The target was Peptidase P60, from bacteria.

Target sequence: MYRKLLLSLLTLLLAACSSTPEPPPAPRQSSAFDGFYQQWRGVPYRMGGASRAGLDCSAFTQLAYSQVLGFNLPRTTESQASIGKPVDRYRLQHGDLVFFKTGWQQYHVGVYTGAGEFIHASTSKGVIRSRLDNVYWNSRYWQARRVTQ

Starting binder: NLEKLIEDLTLFAIEFVLDYLELQRLIKKQLQQQQEAQKKNPNAPYFEVDGKTYPRYTAESVKEQFDEPFSDHKQQLQRILLEAQQ

Co-folded model of the target and the binder:
Amino acid sequence: MYRKLLLSLLTLLLAACSSTPEPPPAPRQSSAFDGFYQQWRGVPYRMGGASRAGLDCSAFTQLAYSQVLGFNLPRTTESQASIGKPVDRYRLQHGDLVFFKTGWQQYHVGVYTGAGEFIHASTSKGVIRSRLDNVYWNSRYWQARRVTQ
Amino acid sequence: NLEKLIEDLTLFAIEFVLDYLELQRLIKKQLQQQQEAQKKNPNAPYFEVDGKTYPRYTAESVKEQFDEPFSDHKQQLQRILLEAQQ
Repeated sequence: MYRKLLLSLLTLLLAACSSTPEPPPAPRQSSAFDGFYQQWRGVPYRMGGASRAGLDCSAFTQLAYSQVLGFNLPRTTESQASIGKPVDRYRLQHGDLVFFKTGWQQYHVGVYTGAGEFIHASTSKGVIRSRLDNVYWNSRYWQARRVTQ
Repeated sequence: NLEKLIEDLTLFAIEFVLDYLELQRLIKKQLQQQQEAQKKNPNAPYFEVDGKTYPRYTAESVKEQFDEPFSDHKQQLQRILLEAQQ
């Protein structure tokens, strides 16, 4: 019995590793979120914040979705991580929520904007655009969610 | 409560050190890979490893990789201390 379970797990691991070759990083593509990002870039991080004086990561995604898509996300990162449909990292599209584990029961979220990039409220730099293949973000990557469509 | 606080701070300190050491090792590896790839194309904005492309490291990109874990651990420490006040 456990031999078949072990073989099934190994097959799943191999299938998860069998993906099409990743294309070269494309130039930054335009996104429906570009205008929103320009309005908010550089706003400082503030835990529990939700204003231009400072905001946290889930408040940023909440504002982005409200302004750009007219969709109301839940307030917390953990709640946002449980809605919508899971998306393979290989199949990310503009607007997908990307989630990271940054510590014990400490989570982070951003909005994918294409070309391997996401926008978020960084704890160190406020609202910025970062890359998923950055060593830190890549090492902390948890999952992605597609909330709309 | 005091025992839980000491336990939480101990685990925090261990995780903090291990995260920084791991990130240091990974960044050194990626810089080495970038140097090897750049011998073939010294000014490319990217480098290739095993058919995958990676953006060229910049001073700003490297700084983000160290600043963010520090800020995230500071946030975690603040949460531990807030919970201990309750």

All structures and binding outcomes here were predicted by computation, and none was checked by experiment.

## Candidate 1: Q75K

Carrying Q75K in its second helix, the binder was predicted to bind more weakly than the starting design. Neither version could be placed reliably on the target, so no contacts explained the cost of the added positive charge. Q75 stayed.

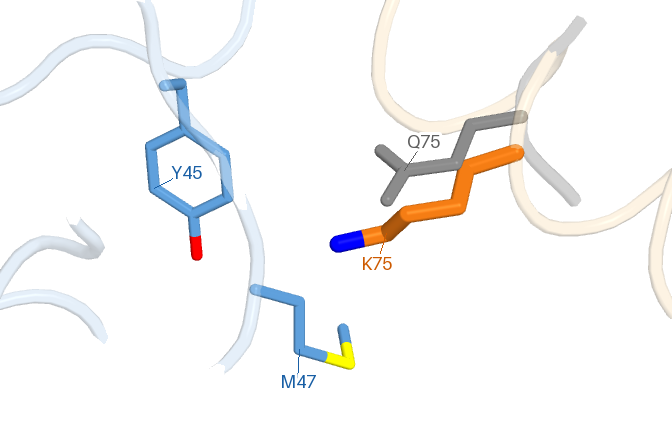
Q75K near target Y45 and M47, with the old binder laid onto the new pose, the old side chain in gray, the new one in orange and target residues in blue. In every panel, a dashed line is a polar contact in that particular model; the text follows the consensus of the predictions, so the two can differ.

## Candidate 2: E64T

On this prediction, E64T in the second helix would make binding weaker. The binder's placement remained uncertain, leaving no contacts to compare. Threonine's branched side chain generally suits a helix less well than glutamate, which may have contributed, and the swap was dropped.

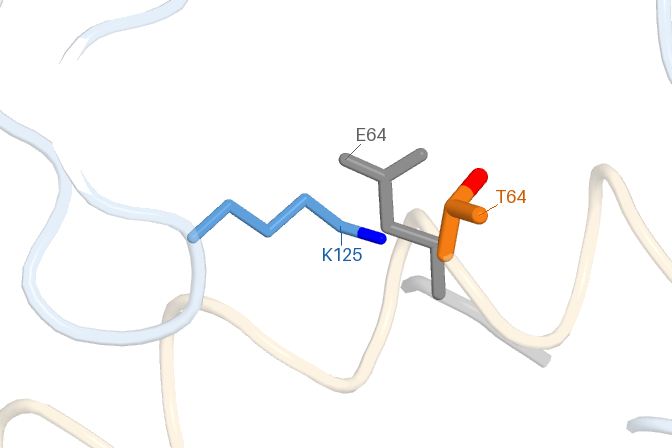
E64T near target K125, with the old binder laid onto the new pose.

## Candidate 3: R56I

The R56I variant's modelled grip on the target was far tighter than before. The binder now took a definite position, although I56, in a loop, made no consistent contact with the target. The benefit was therefore probably indirect, perhaps because a compact hydrophobic residue settled the loop better than a long, charged one. This became the best design so far.

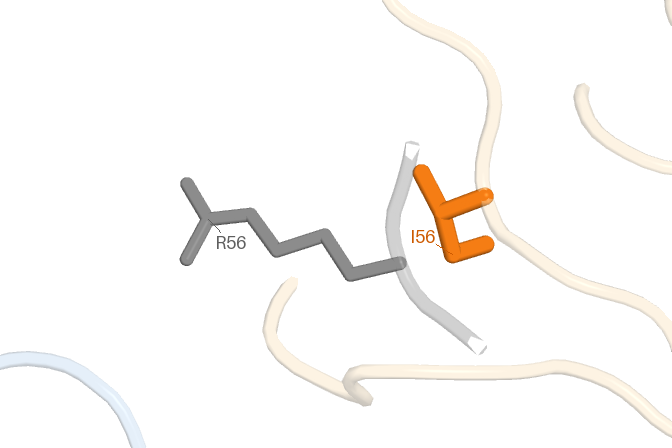
R56I, with no target residue close enough to be drawn.

## Candidate 4: E68Y

With E68Y in the second helix, the binder was expected to bind far more weakly than the best design so far. E68 had hydrogen-bonded to target S122, T123 and S124, reaching the backbone of the latter two, while resting against target Y136 and W137. With tyrosine, the binder lost its defined placement. The bulky ring probably could not fit this polar site or reproduce its bonds, and E68 stayed.

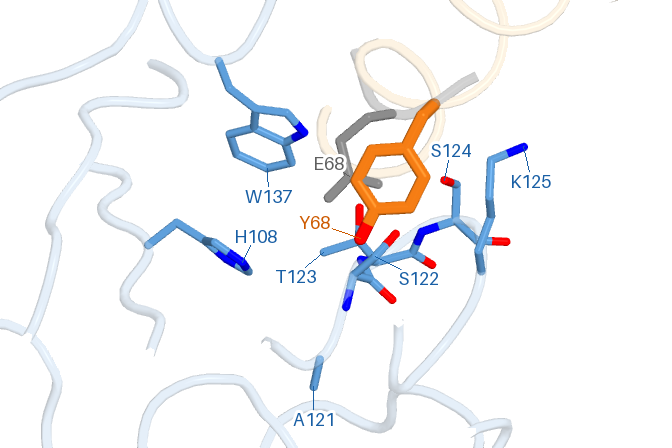
E68Y laid onto the earlier design's pose, near target H108, S122, T123, S124 and W137.

## Candidate 5: D72P

The prediction for D72P, one helical turn further along, was much weaker binding. D72 had lain against target T102 and hydrogen-bonded to target T123 and Y136, whereas the proline variant had no dependable binding position. Proline removes the carboxylate and tends to disrupt helices, and either effect could have been responsible. The swap was discarded.

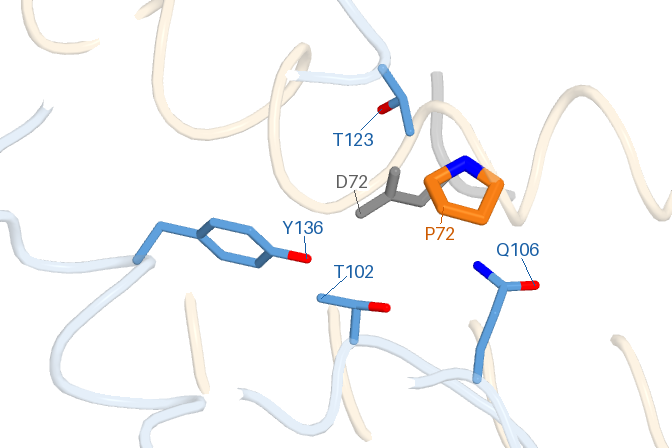
D72P laid onto the earlier design's pose, near target T102, Q106, T123 and Y136.

## Candidate 6: P69F

The P69F variant's computed hold on the target was far tighter. Both residues sat against target Y136, but phenylalanine offered an aromatic partner for that ring and also removed a proline from the second helix. Either could have helped.

Nearby, binder E64 met target K125, and binder Q65 traded its hydrogen bond to target N134 for packing there and a bond to the backbone of target V135. Binder D19 lost its salt bridge to target R140, and binder E68 its packing against target S122. P69F was carried forward with R56I.

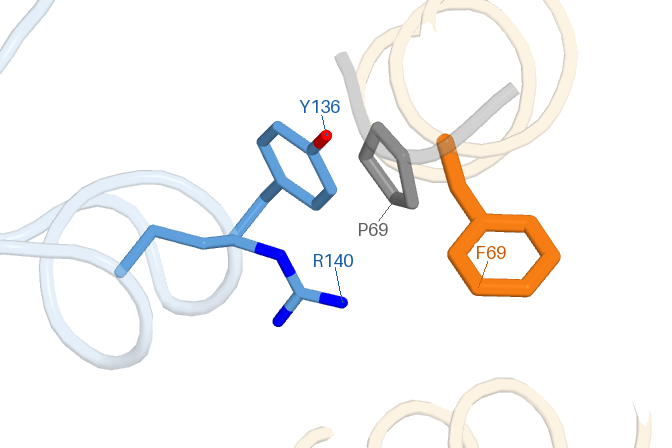
P69F near target Y136 and R140, with the old binder laid onto the new pose.

## Candidate 7: P55Q

Carrying P55Q in its second strand, the binder was predicted to bind more strongly than the best design so far. P55 had made no lasting contact, while Q55 lay against P25 in a target loop. The gain may have come from that contact, or from restoring the backbone amide hydrogen that strands use for pairing. The swap was kept.

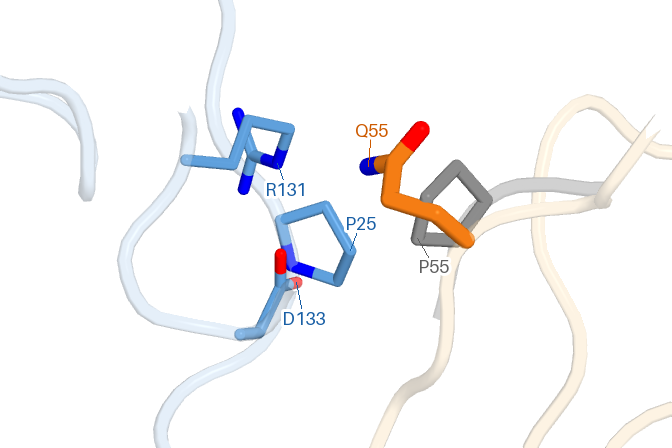
P55Q near target P25, R131 and D133, with the old binder laid onto the new pose.

## Candidate 8: R79I

On this prediction, R79I late in the second helix would leave binding about the same. R79 had only grazed target W104, Q105 and Q106. Isoleucine instead found a hydrophobic partner in target M47, while binder Q75 lost its packing against target Q106. These small changes may have offset each other, and R79 stayed.

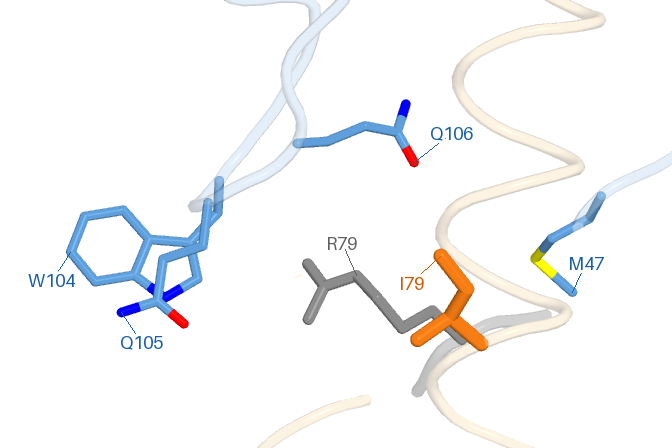
R79I near target M47, W104, Q105 and Q106.

## Candidate 9: D72M

The D72M variant's predicted grip was far looser than before. Methionine lay against target T102, H108 and T123, and its backbone still bonded to target Q106, but aspartate's hydrogen bonds to target T123 and Y136 were gone. Contacts at binder S71 and Q75 also changed. Since methionine suits helices well, the result suggested that the missing polar bonds mattered more than the extra packing. D72 was retained.

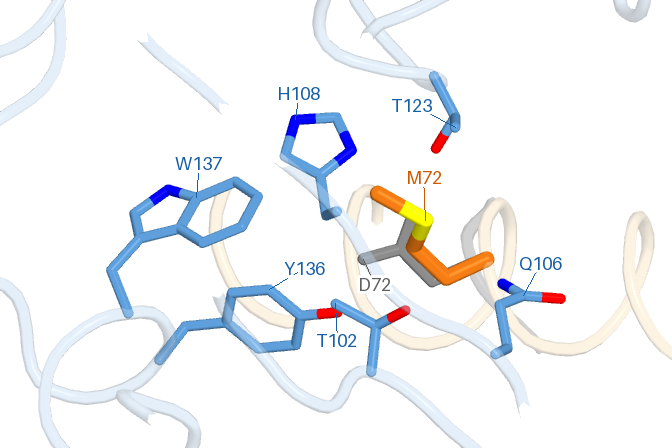
D72M near target T102, Q106, H108, T123, Y136 and W137.

## Candidate 10: E22D, D67G and E68S

With E22D, D67G and E68S together, the binder was expected to bind far more weakly. Position 22, in the first helix, had no stable target contact either way, and position 67 only brushed the target. S68 still touched target Y136 but lost target W137 and the hydrogen bonds to target S122, T123 and S124.

New contacts from binder E15 to target W104 and from binder E64 to target K125, the latter a salt bridge, did not compensate. Serine's short reach was a plausible cause, though glycine could also have loosened the second helix. None of the swaps was kept.

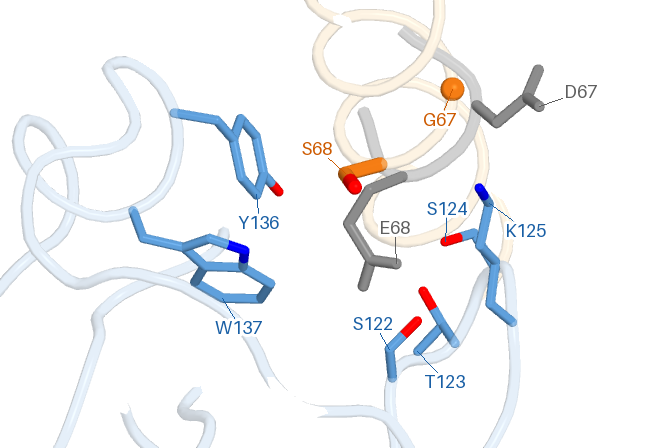
E68S and D67G near target S122, T123, S124, K125, Y136 and W137.

## Candidate 11: Q75V

As modelled, Q75V made little difference to binding. Q75 had hydrogen-bonded to target Y45 and lain against Y45, M47 and Q106, whereas valine packed against target Y45 and T123. The backbones of binder D72 and Q76 lost their bonds to target Q106, while binder L11 and E15 reached target W104 and binder Y46 reached target P24. The bond to Y45 appeared dispensable, or was offset by the new packing. Q75 stayed.

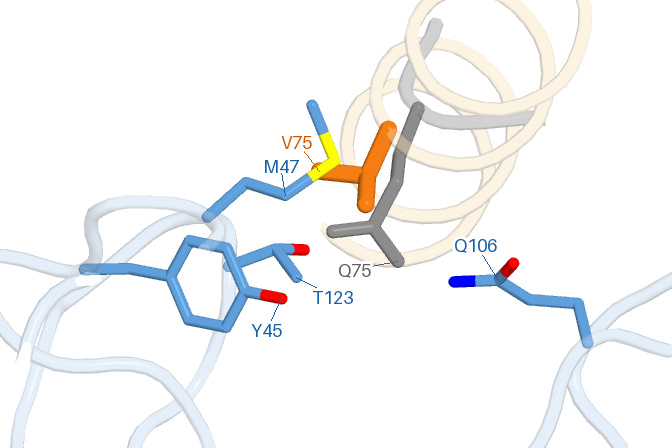
Q75V near target Y45, M47, Q106 and T123.

## Candidate 12: L11D

The L11D variant's computed grip was about as tight as before. Neither residue at this first-helix position engaged the target consistently, which probably explained why a negative charge was tolerated. Binder R79 gained a hydrogen bond to target Q106 without evident benefit, and the swap was not kept.

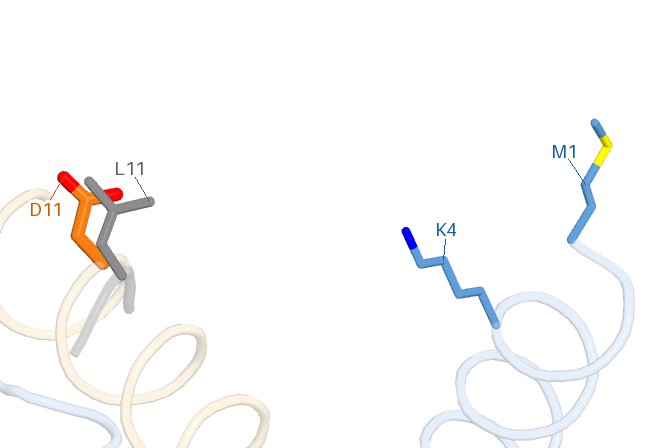
L11D near target M1 and K4.

## Candidate 13: L11Y

Carrying L11Y, the binder was predicted to bind much like the best design so far. The aromatic ring found no regular partner on the target, just as leucine had not. Elsewhere, binder E64 formed a salt bridge with target K125 and binder Q76 met target W104, with no clear net effect. This swap was also set aside.

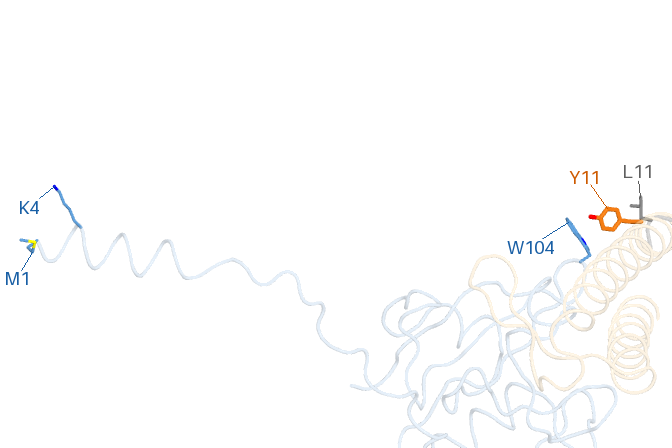
L11Y near target M1, K4 and W104.

## Candidate 14: L23A, D72L and Q76M

On this prediction, combining L23A, D72L and Q76M would make binding far weaker. L23, in the first helix, had rested on target Y136, D72 had hydrogen-bonded to target T123 and Y136, and Q76 had contacted target G103 and Q106. The variant could no longer be placed with confidence and was discarded. Losing aspartate fitted the earlier results at position 72, but its share could not be separated from those of the other swaps.

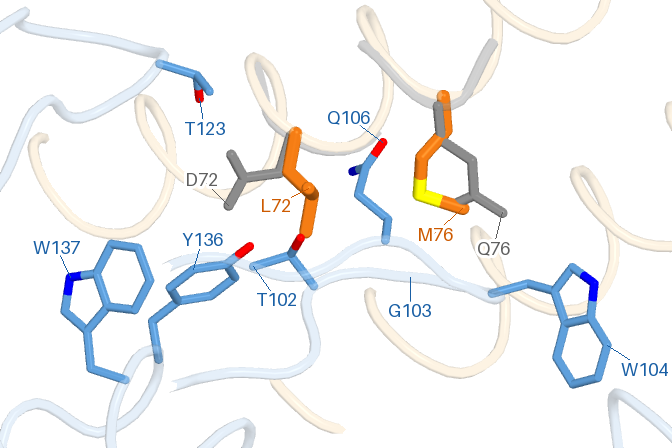
D72L and Q76M laid onto the earlier design's pose, near target T102, G103, W104, Q106, T123 and Y136.

## Candidate 15: E68Q

The E68Q variant's modelled hold was essentially unchanged. The binder shifted, and glutamine kept hydrogen bonds to target T123 and S124 and packing against target Y136 and W137. It lost the bonds to target S122 and the neighbouring backbone, while binder E64 gained a salt bridge to target K125. Set beside the tyrosine and serine variants, this suggested that length and hydrogen bonding mattered more at position 68 than charge. E68 stayed.

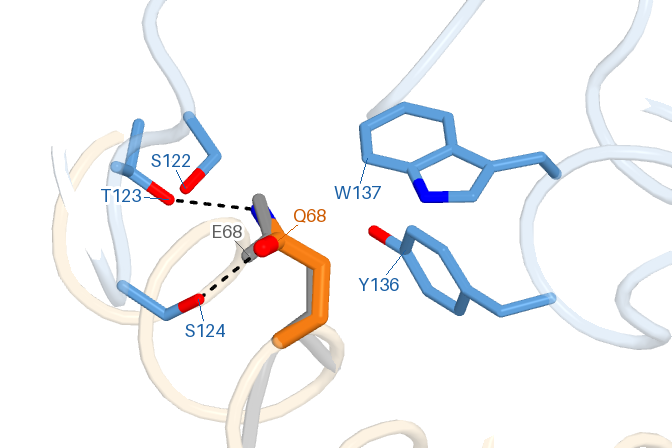
E68Q near target S122, T123, S124, Y136 and W137, with the old binder laid onto the new pose.

## Candidate 16: Q30M, K52H and Q76S

With Q30M, K52H and Q76S, the binder was expected to bind about as well as before. Position 30, in the first helix, still only skimmed target V135, and position 52, in the second strand, remained without a consistent partner. S76 replaced glutamine's contacts with a hydrogen bond to the backbone of target W104 and packing against target Q106.

Binder L11 and E15 gained packing around target W104, while binder Y57 lost its bond to the backbone of target V135. Gains and losses may have cancelled, and none of the swaps was carried forward.

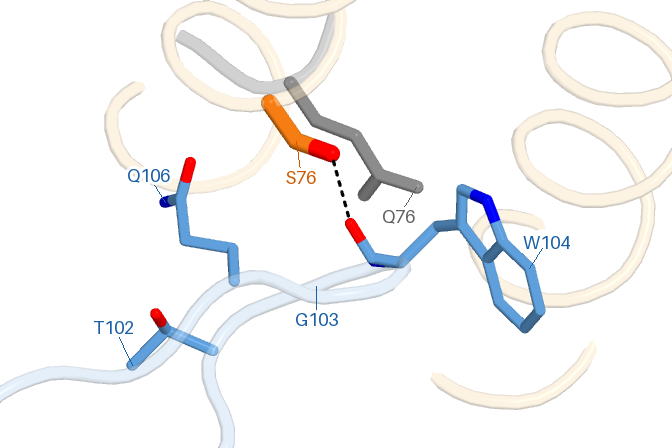
Q76S near target T102, G103, W104 and Q106.

## Candidate 17: L23Y

The prediction for L23Y was weaker binding. Tyrosine kept leucine's contact with target Y136 and added target V135, but binder L26 lost its packing against V135 and binder Q65 its bond to that residue's backbone. The larger ring may have crowded its neighbours away. A restored salt bridge from binder D19 to target R140 did not make up the loss, and L23 stayed.

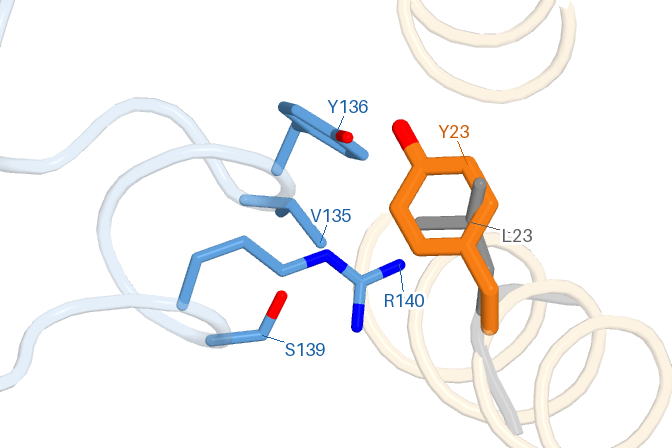
L23Y near target V135, Y136, S139 and R140, with the old binder laid onto the new pose.

## Candidate 18: L11R, Q30R and H73K

With L11R, Q30R and H73K, the binder's predicted grip was tighter than before. R11 lay against target W104, where leucine had made no steady contact, and R30 packed against target V135, which glutamine had only grazed. K73, in the second helix, remained at the fringe of target T102 and now also brushed G103. Binder E15 gained target G103, and binder Q76 took over packing against target Q106 from Q75.

Arginine's long chain and flat, charged tip suit distant surfaces and aromatic rings, which may have helped, but no swap was tested alone. All three were kept.

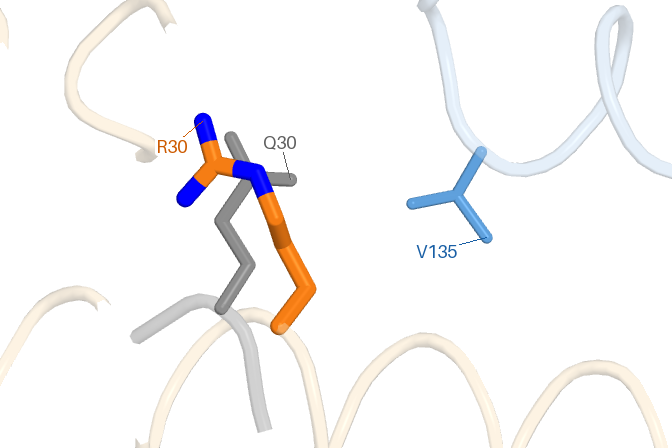
Q30R near target V135.

## The resulting design

Candidate 18 was the best overall, carrying L11R, Q30R, P55Q, R56I, P69F and H73K. It was predicted to bind far better than the start, with a confidently modelled interface.

Final binder: NLEKLIEDLTRFAIEFVLDYLELQRLIKKRLQQQQEAQKKNPNAPYFEVDGKTYQIYTAESVKEQFDEFFSDKKQQLQRILLEAQQ

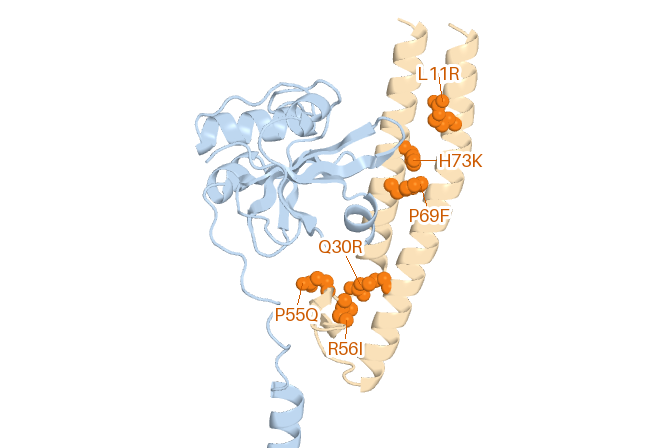
The whole final complex, with the target in pale blue, the binder in pale orange and side chains that differ from the start as orange spheres.

## What the predictions favored

The predictions favored a polar core on the binder's second helix, where E68, S71 and D72 hydrogen-bonded to the target's S122–S124 segment and D72 also to target Y136. Position 68 suited glutamate or glutamine, and position 72 suited aspartate over every replacement tried. Further along, binder Q75, Q76 and R79 met target Y45, G103, W104 and Q106, and tolerated some substitution.

Beside that core, they favored hydrophobic cover for target V135 and Y136, supplied by aromatic F69, aliphatic L23, L26 and I27, and the long side chain of R30. Binder Y57 and Q65 bonded to the target backbone there, while binder R11 and E15 engaged target W104. The arginines at 11 and 30 were supported only as a set with K73. Glutamine at 55 and especially isoleucine at 56 helped despite little or no direct contact.

The predictions argued against proline at binder positions 55, 69 and 72, tyrosine at 23 or 68, and probably a short side chain at 68. Trading the hydrogen bonds of D72 for hydrophobic packing was among the costliest changes to predicted binding.